# Design review: a nanobody against a DUF488 family protein

The target is a DUF488 family protein from Lactobacillaceae, possibly one domain of a longer chain.

Target sequence: MVYMVKIERIYGTESKGYRILIDSLWPRGVSKEKAAIDLWAKDIAPSADLRKQFYDHDIDEMAFRAIYLTELSSNPASKDFLQTLRDHEDSVLLYAAKDDHENNAKVLADYLKRQGFDFSKNEPEKEPDKDDQESKI

The binder is a nanobody, a single antibody domain that usually grips its target through three loops, CDR1, CDR2 and CDR3.

Starting design: EVQLVESGGGLVQPGGSLRLSCAASGYVSSISLTGWYRQAPGKGREFVAAINRDGSTEYADSVKGRFTISRDNSKNTVYLQMNSLRAEDTAVYYCAAWRIFSKQLSYWGQGTQVTVSS

This is the structural model for those sequences.
């Protein structure tokens, strides 16, 4: 029995399933009625202090990843979150489009893979700015 | 609160080894993650390695296979064994520790110089 999890941006998605918002703050411009969120899992988002250090560039992505994985391993809310995912065969994790939120989602996905969850290849698409779909540096 | 003291830095030839130590004192039971960063002149601070309370570890790609982080809980000390050192490993190495789930504060040592030079 394999529990498939999807991760998508909240803007413009119509994916069905048990819809879980994984951001610590409600995304701007998103109507609660239209979003159809089944669970707002704010308690498993990165801590405020971790987010501030990353936003201020006091730590890089590798440090953020290491610390967030440790927060998830030690966070009592993680057990409830994992059980919620086991209770719903088709969970969809939703995040806002900003780069910071996409980075959180990638780390959370890695944590969930370590916990035995399987992901389809529906990882967050790497969509550049819409006017620059492919940067050939 | 928490104090971190690094030691073990020095001058070493390319291909050599050093072992850095980070001794923690104070409210050490509150530490959930301890790690090493390094900063070369004119560059930003770079993640090197970390070890969490459950013993799991993370490494930067640039040091995997050459560096090993470990912990001795009886001494509240975290070690960084650095093997096969290269000139590019030259930097000030900082120990850092983090608490989680409350007023999360990062704690940093003063750094120890590692110089790899012939």
């Amino acid at each position: 029995m394999v529990y498939m999890v999807k991760i998508e941006r909240i803007y413009g998605t119509e994916s069905k399933g048990y819809r879980i918002l994984i951001d610590s703050l409600w995304p701007r411009g998103v109507s609660k009625e239209k979003a159809a969120i089944d669970l707002w899992a704010k308690d498993i988002a990165p801590s405020a202090d971790l987010r501030k250090q990353f936003y201020d560039h006091d730590i890089d992505e590798m440090a953020f990843r290491a610390i967030y994985l440790t927060e998830l391993s030690s966070n009592p809310a993680s057990k409830d979150f994992l059980q919620t995912l086991r209770d719903h065969e088709d969970s969809v994790l939703l995040y806002a489009a900003k780069d910071d939120h996409e980075n959180n989602a990638k780390v959370l996905a890695d944590y969930l893979k370590r916990q035995g969850f399987d992901f389809s290849k529906n990882e967050p698409e790497k969509e550049p700015d819409k006017d620059d779909q492919e940067s050939k540096i | 609160e928490v104090q971190l003291v690094e030691s073990g830095g020095g001058l070493v030839q390319p291909g050599g080894s050093l072992r850095l130590s980070c001794a923690a004192s104070g409210y050490v039971s509150s530490i959930s993650l301890t790690g090493w960063y390094r900063q070369a002149p004119g560059k930003g601070r770079e993640f090197v390695a970390a070890i969490n309370r459950d013993g799991s570890t993370e490494y930067a790609d640039s040091v995997k296979g050459r560096f090993t982080i470990s912990r001795d809980n009886s001494k509240n000390t975290v070690y960084l064994q650095m093997n096969s050192l290269r000139a590019e490993d030259t930097a000030v190495y900082y120990c850092a520790a983090w608490r989680i789930f409350s007023k999360q504060l990062s704690y940093w040592g003063q750094g120890t110089q590692v110089t790899v030079s012939s």

Residue numbers simply count along each chain as shown. The starting design has no reliable predicted placement on the target, so none of its residues can be assigned a trustworthy partner. Every structure here is computed, and every verdict on binding is a prediction read from a modeled interface, not a measurement. Each round tries one mutation on the current lead, and the mutation is kept only if the result ranks better.

## 1. Y59S

Y59 lies in the binder's CDR2. With the starting design unplaced, it has no dependable contact to describe. The mutation swaps a large aromatic side chain for a small polar one.

Computed binding stays about level, and the starting design remains the current lead. S59 at most grazes target M62. So small a side chain offers little surface, which may be why nothing much is gained.

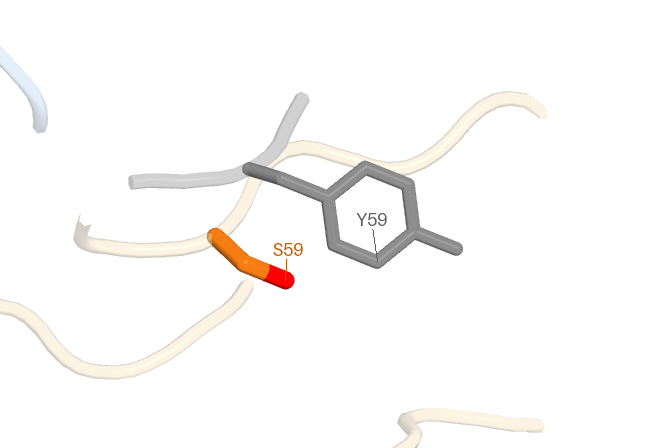
Close-up of Y59S, with the old side chain in gray and the new one in orange; no target residue is close enough to be drawn. In every panel, a dashed line is a polar contact in that particular model; the text goes by what most predictions agree on, which may be fewer bonds.

## 2. L33Y

L33 is in the binder's CDR1, and it too has no trustworthy partner in the unplaced lead. Tyrosine brings an aromatic ring and a hydroxyl in place of a compact greasy side chain.

The variant ranks worse in the predictions, so L33 stays. The new tyrosine has no reliable placement either, and the contacts cannot explain the drop.

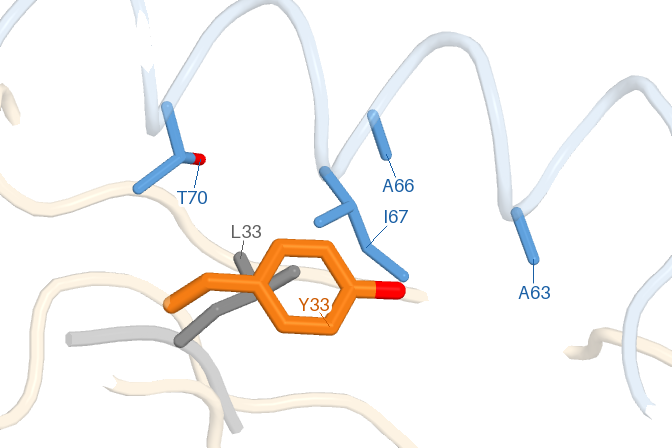
Close-up of L33Y, with target residues A63, A66, I67 and T70 drawn.

## 3. Q104R

Q104 sits in the binder's CDR3, again without a dependable contact. Arginine replaces a neutral polar side chain with a longer, positively charged one.

Predicted binding goes up by a large margin, and Q104R becomes the current lead. Yet R104 makes no lasting contact with the target in the model. The gain may come through the loop or the overall charge, but the contacts do not show how. The new lead does have a modeled pose, so its neighbors can now be named.

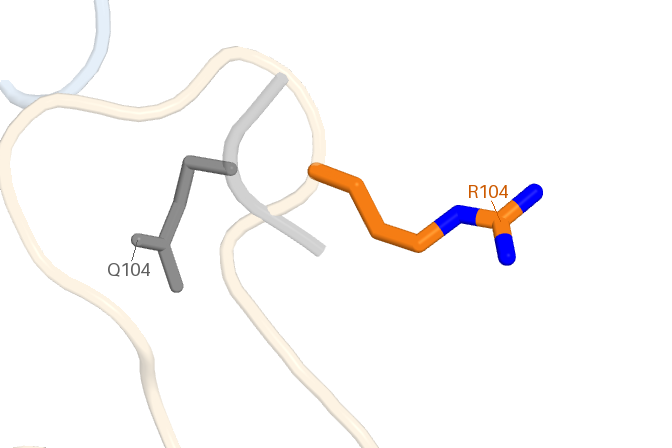
Close-up of Q104R, with the old binder laid onto the new pose; no target residue is close enough to be drawn.

## 4. I100L

In the current lead, I100 of the binder's CDR3 rests against target T70 and E71, on a helix. Leucine is equally greasy and the same size, but branches differently.

This one ranks worse by prediction, and I100 is retained. L100 still meets T70 and E71, but the neighboring binder residue F101 loses its contacts with target S47, E71 and N75. The likely reason is shape: a different branch may be enough to disturb the fit of the loop.

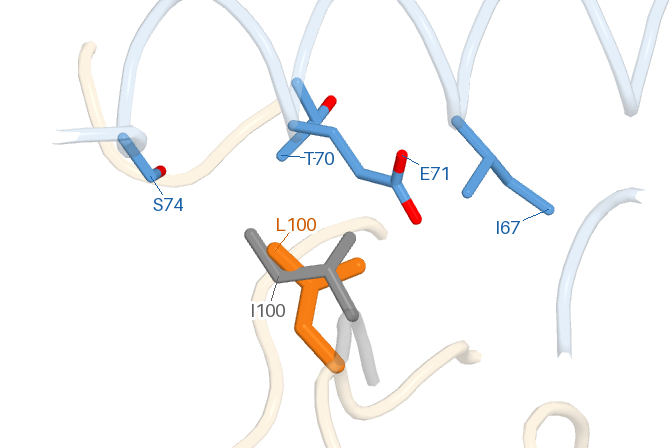
Close-up of I100L, with target residues I67, T70, E71 and S74 drawn.

## 5. F101N

F101, next along the binder's CDR3, lays its ring against target S47, E71 and N75. Asparagine is smaller, polar and not aromatic.

Computed binding goes down sharply, and the lead is unchanged. N101 has no reliable placement on the target. Losing the broad aromatic surface is the probable cause, since a short polar side chain cannot cover the same three residues.

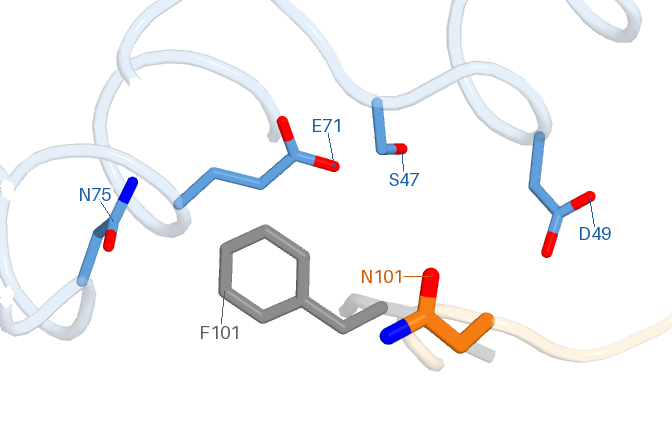
Close-up of F101N, with target residues S47, D49, E71 and N75 drawn.

## 6. S32Q

S32, in the binder's CDR1, only brushes target T70. Glutamine is also polar and uncharged, but considerably longer.

The variant ranks far worse in the predictions, so S32 stays. Q32 does settle more fully against T70, but the cost shows elsewhere: binder Y37 loses both its hydrogen bond to and its packing against target D60, and binder F101 loses S47. The extra bulk may push the binder out of its better fit.

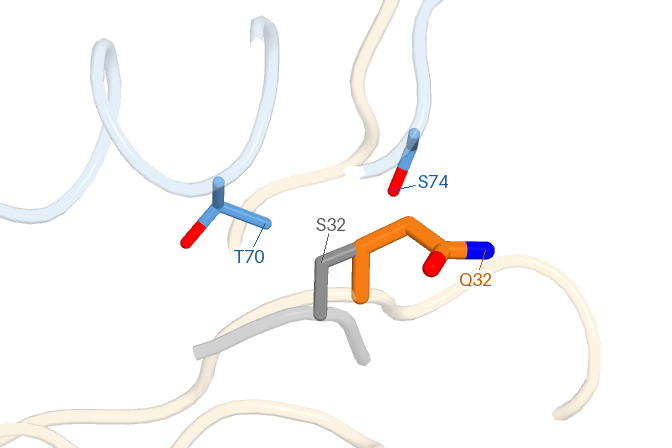
Close-up of S32Q, with target residues T70 and S74 drawn.

## 7. S102N

S102, in the binder's CDR3, lightly touches target D49. Asparagine keeps the position polar and uncharged while making it larger.

Predicted binding falls a long way, and the lead stands. N102 holds no lasting contact with the target. Binder Y37 loses its packing against D60, and F101 loses S47 and N75. As an inference, the larger side chain may not fit where serine does.

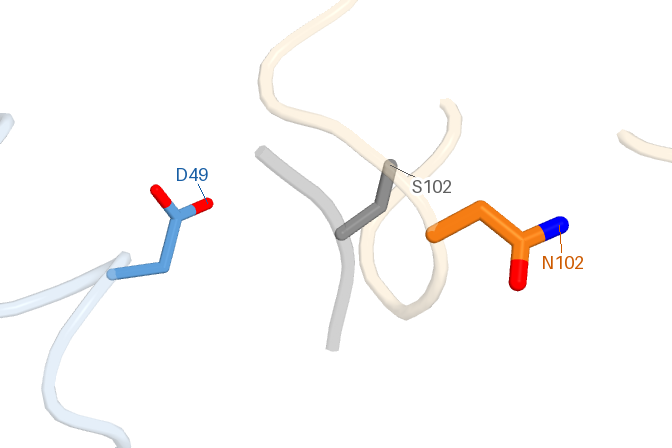
Close-up of S102N, with target residue D49 drawn.

## 8. L105I

L105, near the end of the binder's CDR3, lies against target Q53. Isoleucine keeps the greasiness and size but moves the branch closer to the backbone.

The result ranks far worse by computation, and L105 is kept. I105 still reaches Q53, while binder F101 gives up S47 and E71. Because greasiness and size are unchanged, side-chain shape is the likeliest culprit.

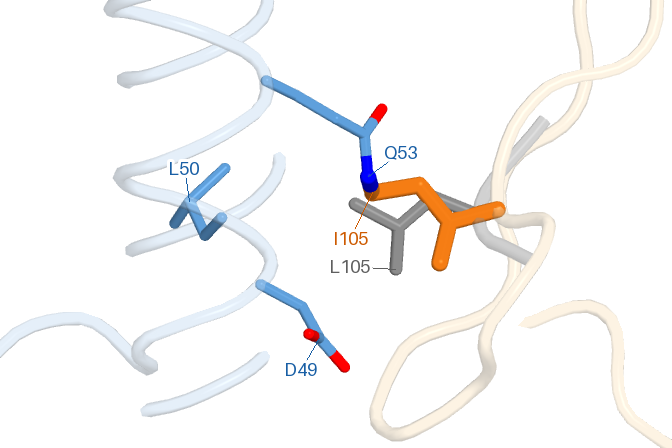
Close-up of L105I, with target residues D49, L50 and Q53 drawn.

## 9. L105T

The same binder residue, L105, with the same neighbor, target Q53, is now changed to threonine, which is smaller and carries a hydroxyl.

Again computed binding drops steeply, and the lead does not change. T105 has no lasting contact with the target, and binder F101 loses N75. Threonine probably offers too little greasy surface to replace leucine here.

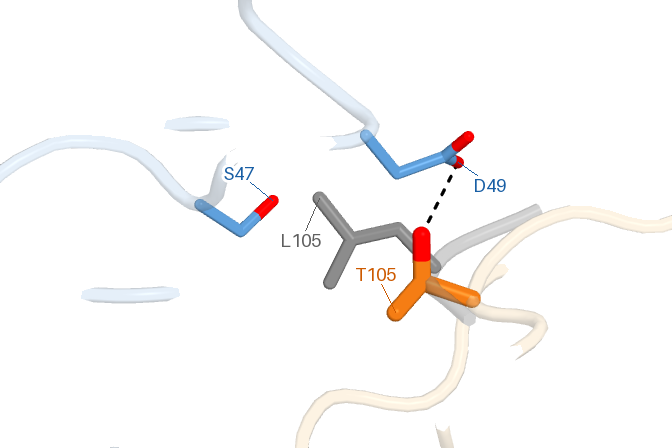
Close-up of L105T, with the old binder laid onto the new pose and target residues S47 and D49 drawn.

## 10. F101D

Binder F101, still seated against target S47, E71 and N75, is replaced by aspartate: small, and negatively charged.

The variant ranks far worse in the model, so F101 remains. D101 has no dependable placement. The aromatic surface is gone, as it was with asparagine, and a negative charge near target E71 is unlikely to help.

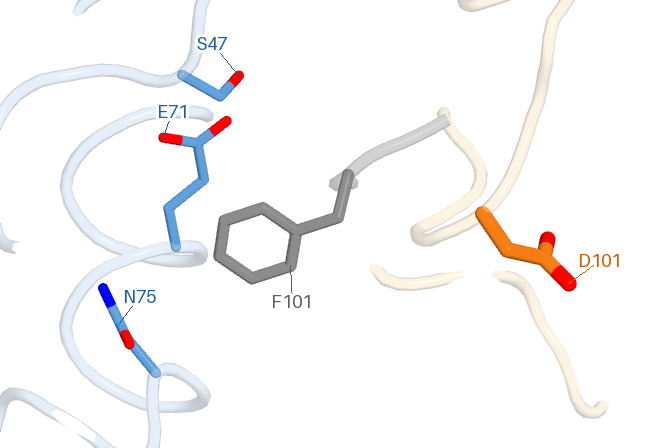
Close-up of F101D, with the variant laid onto the earlier design's pose and target residues S47, E71 and N75 drawn.

## 11. L33K

In the current lead, binder L33 nestles against target A66 and I67, a greasy stretch of helix. Lysine is longer and positively charged.

Predicted binding goes down by a wide margin, and L33 is kept. K33 has no reliable placement. A charged side chain is a poor match for alanine and isoleucine, which is the likely reason.

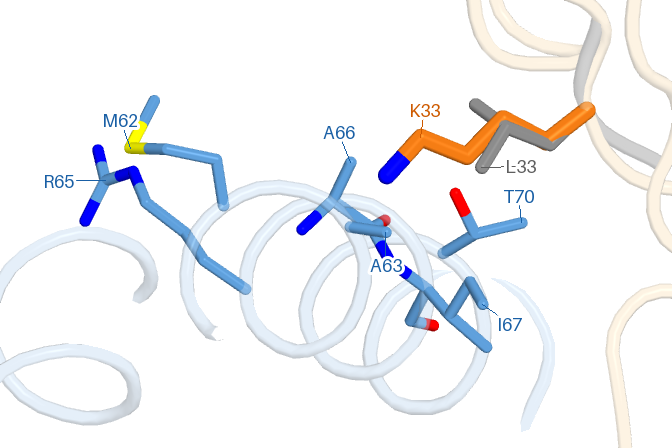
Close-up of L33K, with the variant laid onto the earlier design's pose and target residues M62, A63, R65, A66, I67 and T70 drawn.

## 12. L33Y, on a newer lead

Tyrosine returns at binder position 33, this time in the lead carrying R104, where L33 contacts target A66 and I67.

It ranks far worse by prediction, and the lead holds. Y33 has no trustworthy placement. The bulkier, partly polar ring probably does not fit the space that leucine fills.

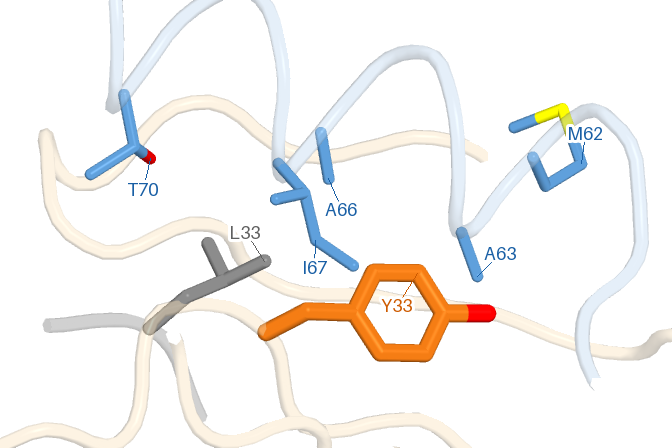
Close-up of L33Y, with target residues M62, A63, A66, I67 and T70 drawn.

## 13. D54E

D54, in the binder's CDR2, skims target S73. Glutamate keeps the negative charge on a slightly longer side chain.

Computed binding goes up, and D54E joins Q104R in the current lead. E54 still only skims S73, so the contacts do not account for the improvement. The extra length is the one obvious difference, but how it helps is unclear.

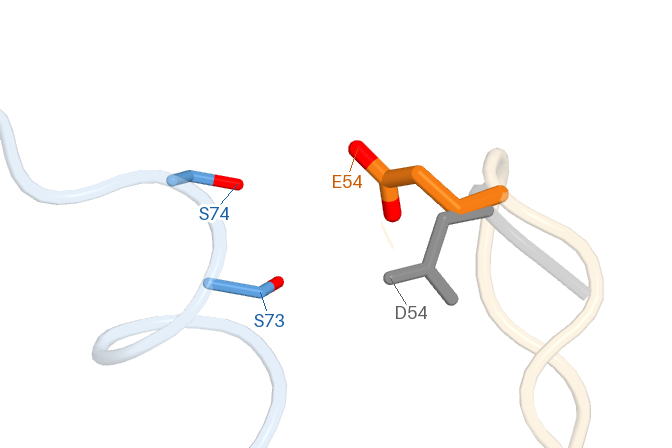
Close-up of D54E, with target residues S73 and S74 drawn.

## 14. I100K

Binder I100 sits against target T70 and E71. Lysine trades its greasy surface for a long, positively charged side chain, with the acidic E71 close by.

The variant ranks far worse in the predictions, and I100 stays. K100 has no reliable placement, so no pairing with E71 can be claimed. Loss of greasy surface probably outweighs any attraction between the charges.

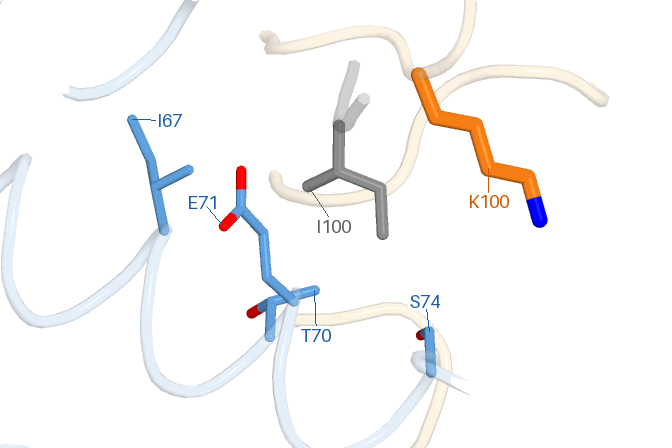
Close-up of I100K, with the variant laid onto the earlier design's pose and target residues I67, T70, E71 and S74 drawn.

## 15. E58S

E58, in the binder's CDR2, lies along target R65, A66 and L69 and forms salt bridges with R65 and R114. Serine is short and uncharged.

Predicted binding falls heavily, so E58 is retained. S58 merely grazes A66 and R114. Binder F47 gains contact with A66, but binder N52 loses its hydrogen bond to T70. Without a negative charge to answer two arginines, the loss is easy to rationalize.

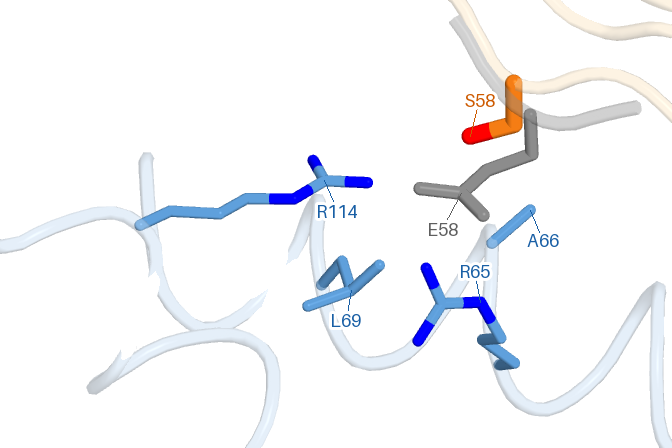
Close-up of E58S, with target residues R65, A66, L69 and R114 drawn.

## 16. N52T

N52, also in the binder's CDR2, makes a hydrogen bond to target T70 and packs against it. Threonine is still polar but shorter, with a hydroxyl in place of the amide.

This change ranks far worse by computation, and the lead is untouched. T52 has only a faint contact with T70, and the hydrogen bond is gone. The shorter side chain probably cannot replace what asparagine provides.

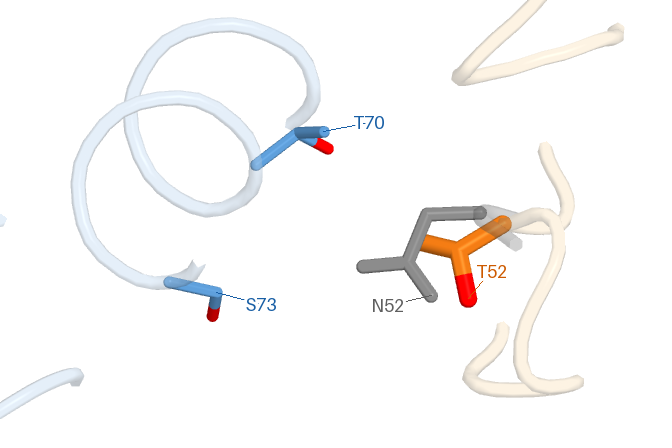
Close-up of N52T, with target residues T70 and S73 drawn.

## 17. F101G

Binder F101 covers target S47, E71 and N75. Glycine removes the side chain altogether.

Computed binding plunges, and F101 stays. G101 keeps no lasting contact, and the hydrogen bond from the backbone of binder K103 to target D49 disappears as well. The missing aromatic surface is the simplest explanation, though glycine's flexibility may also loosen the loop.

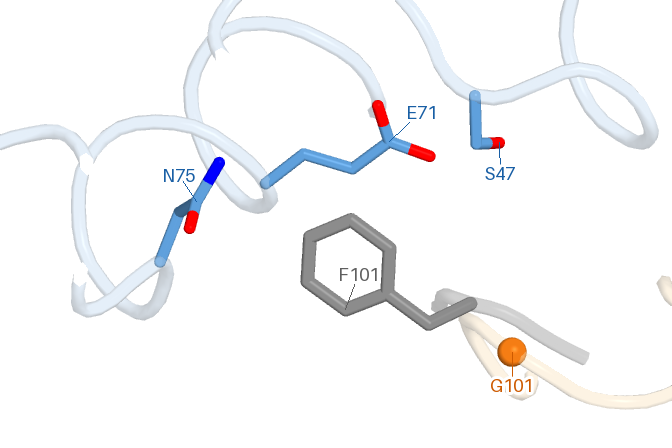
Close-up of F101G, with target residues S47, E71 and N75 drawn.

## 18. L33Y, with E54 in place

Tyrosine is tried once more at binder position 33, now in the lead carrying both R104 and E54. L33 again contacts target A66 and I67.

The variant ranks worse in the model, and leucine is kept. Y33 holds A66 but not I67, and the whole pose shifts. Binder S32, E58 and W98 gain contacts with T70, M62 and A63 respectively, while F47 loses A63 and N52 loses T70 entirely. The larger ring may force this rearrangement, whose gains do not offset its losses in the prediction.

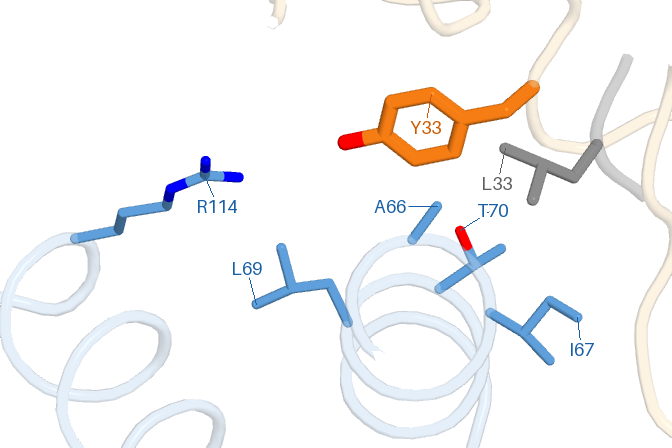
Close-up of L33Y, with target residues A66, I67, L69, T70 and R114 drawn.

## Where the design ends up

The best design is the starting nanobody with Q104R and D54E. It ranks far better than the start in the predictions, and its modeled interface carries moderate confidence.

Final design: EVQLVESGGGLVQPGGSLRLSCAASGYVSSISLTGWYRQAPGKGREFVAAINREGSTEYADSVKGRFTISRDNSKNTVYLQMNSLRAEDTAVYYCAAWRIFSKRLSYWGQGTQVTVSS

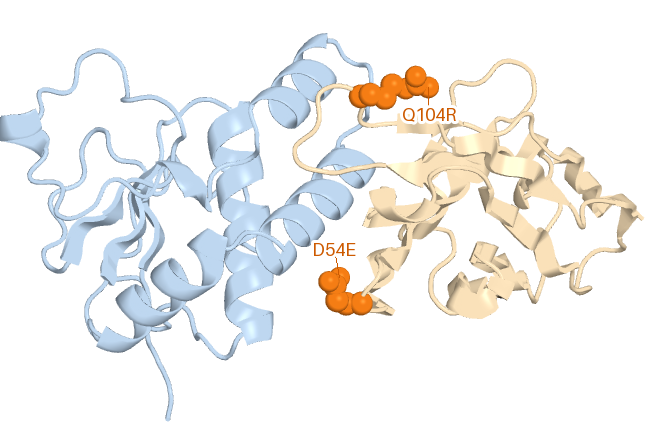
The whole final complex, with the target in pale blue, the binder in pale orange, and the side chains that differ from the start as orange spheres.

## What this target wants from a binder

The predictions favor a binder that lays a mostly greasy surface over the target's helices and secures it with a few polar contacts.

At binder position 33, they favor leucine against A66 and I67; tyrosine and lysine both rank worse. In CDR3, position 100 wants isoleucine beside T70 and E71, since even leucine costs something and lysine costs far more. Position 101 wants the broad ring of phenylalanine over S47, E71 and N75: asparagine, aspartate and glycine all fail badly in the model. Position 105 wants leucine against D49 and Q53, where neither isoleucine nor threonine substitutes well.

The polar anchors are in CDR2. Glutamate at 58 answers R65 and R114, and asparagine at 52 bonds to T70. Keep both, and avoid short replacements like the serine and threonine tried there. Serines 32 and 102 appear best left small, as a longer polar side chain at either one disturbs contacts elsewhere.

Arginine at 104 and glutamate at 54 are favored too, but without a contact that explains why, so they are results to keep rather than rules to generalize. Binder residues Y37, F47, W98 and K103 also touch the target in the final model. None was mutated, so their importance remains an open question.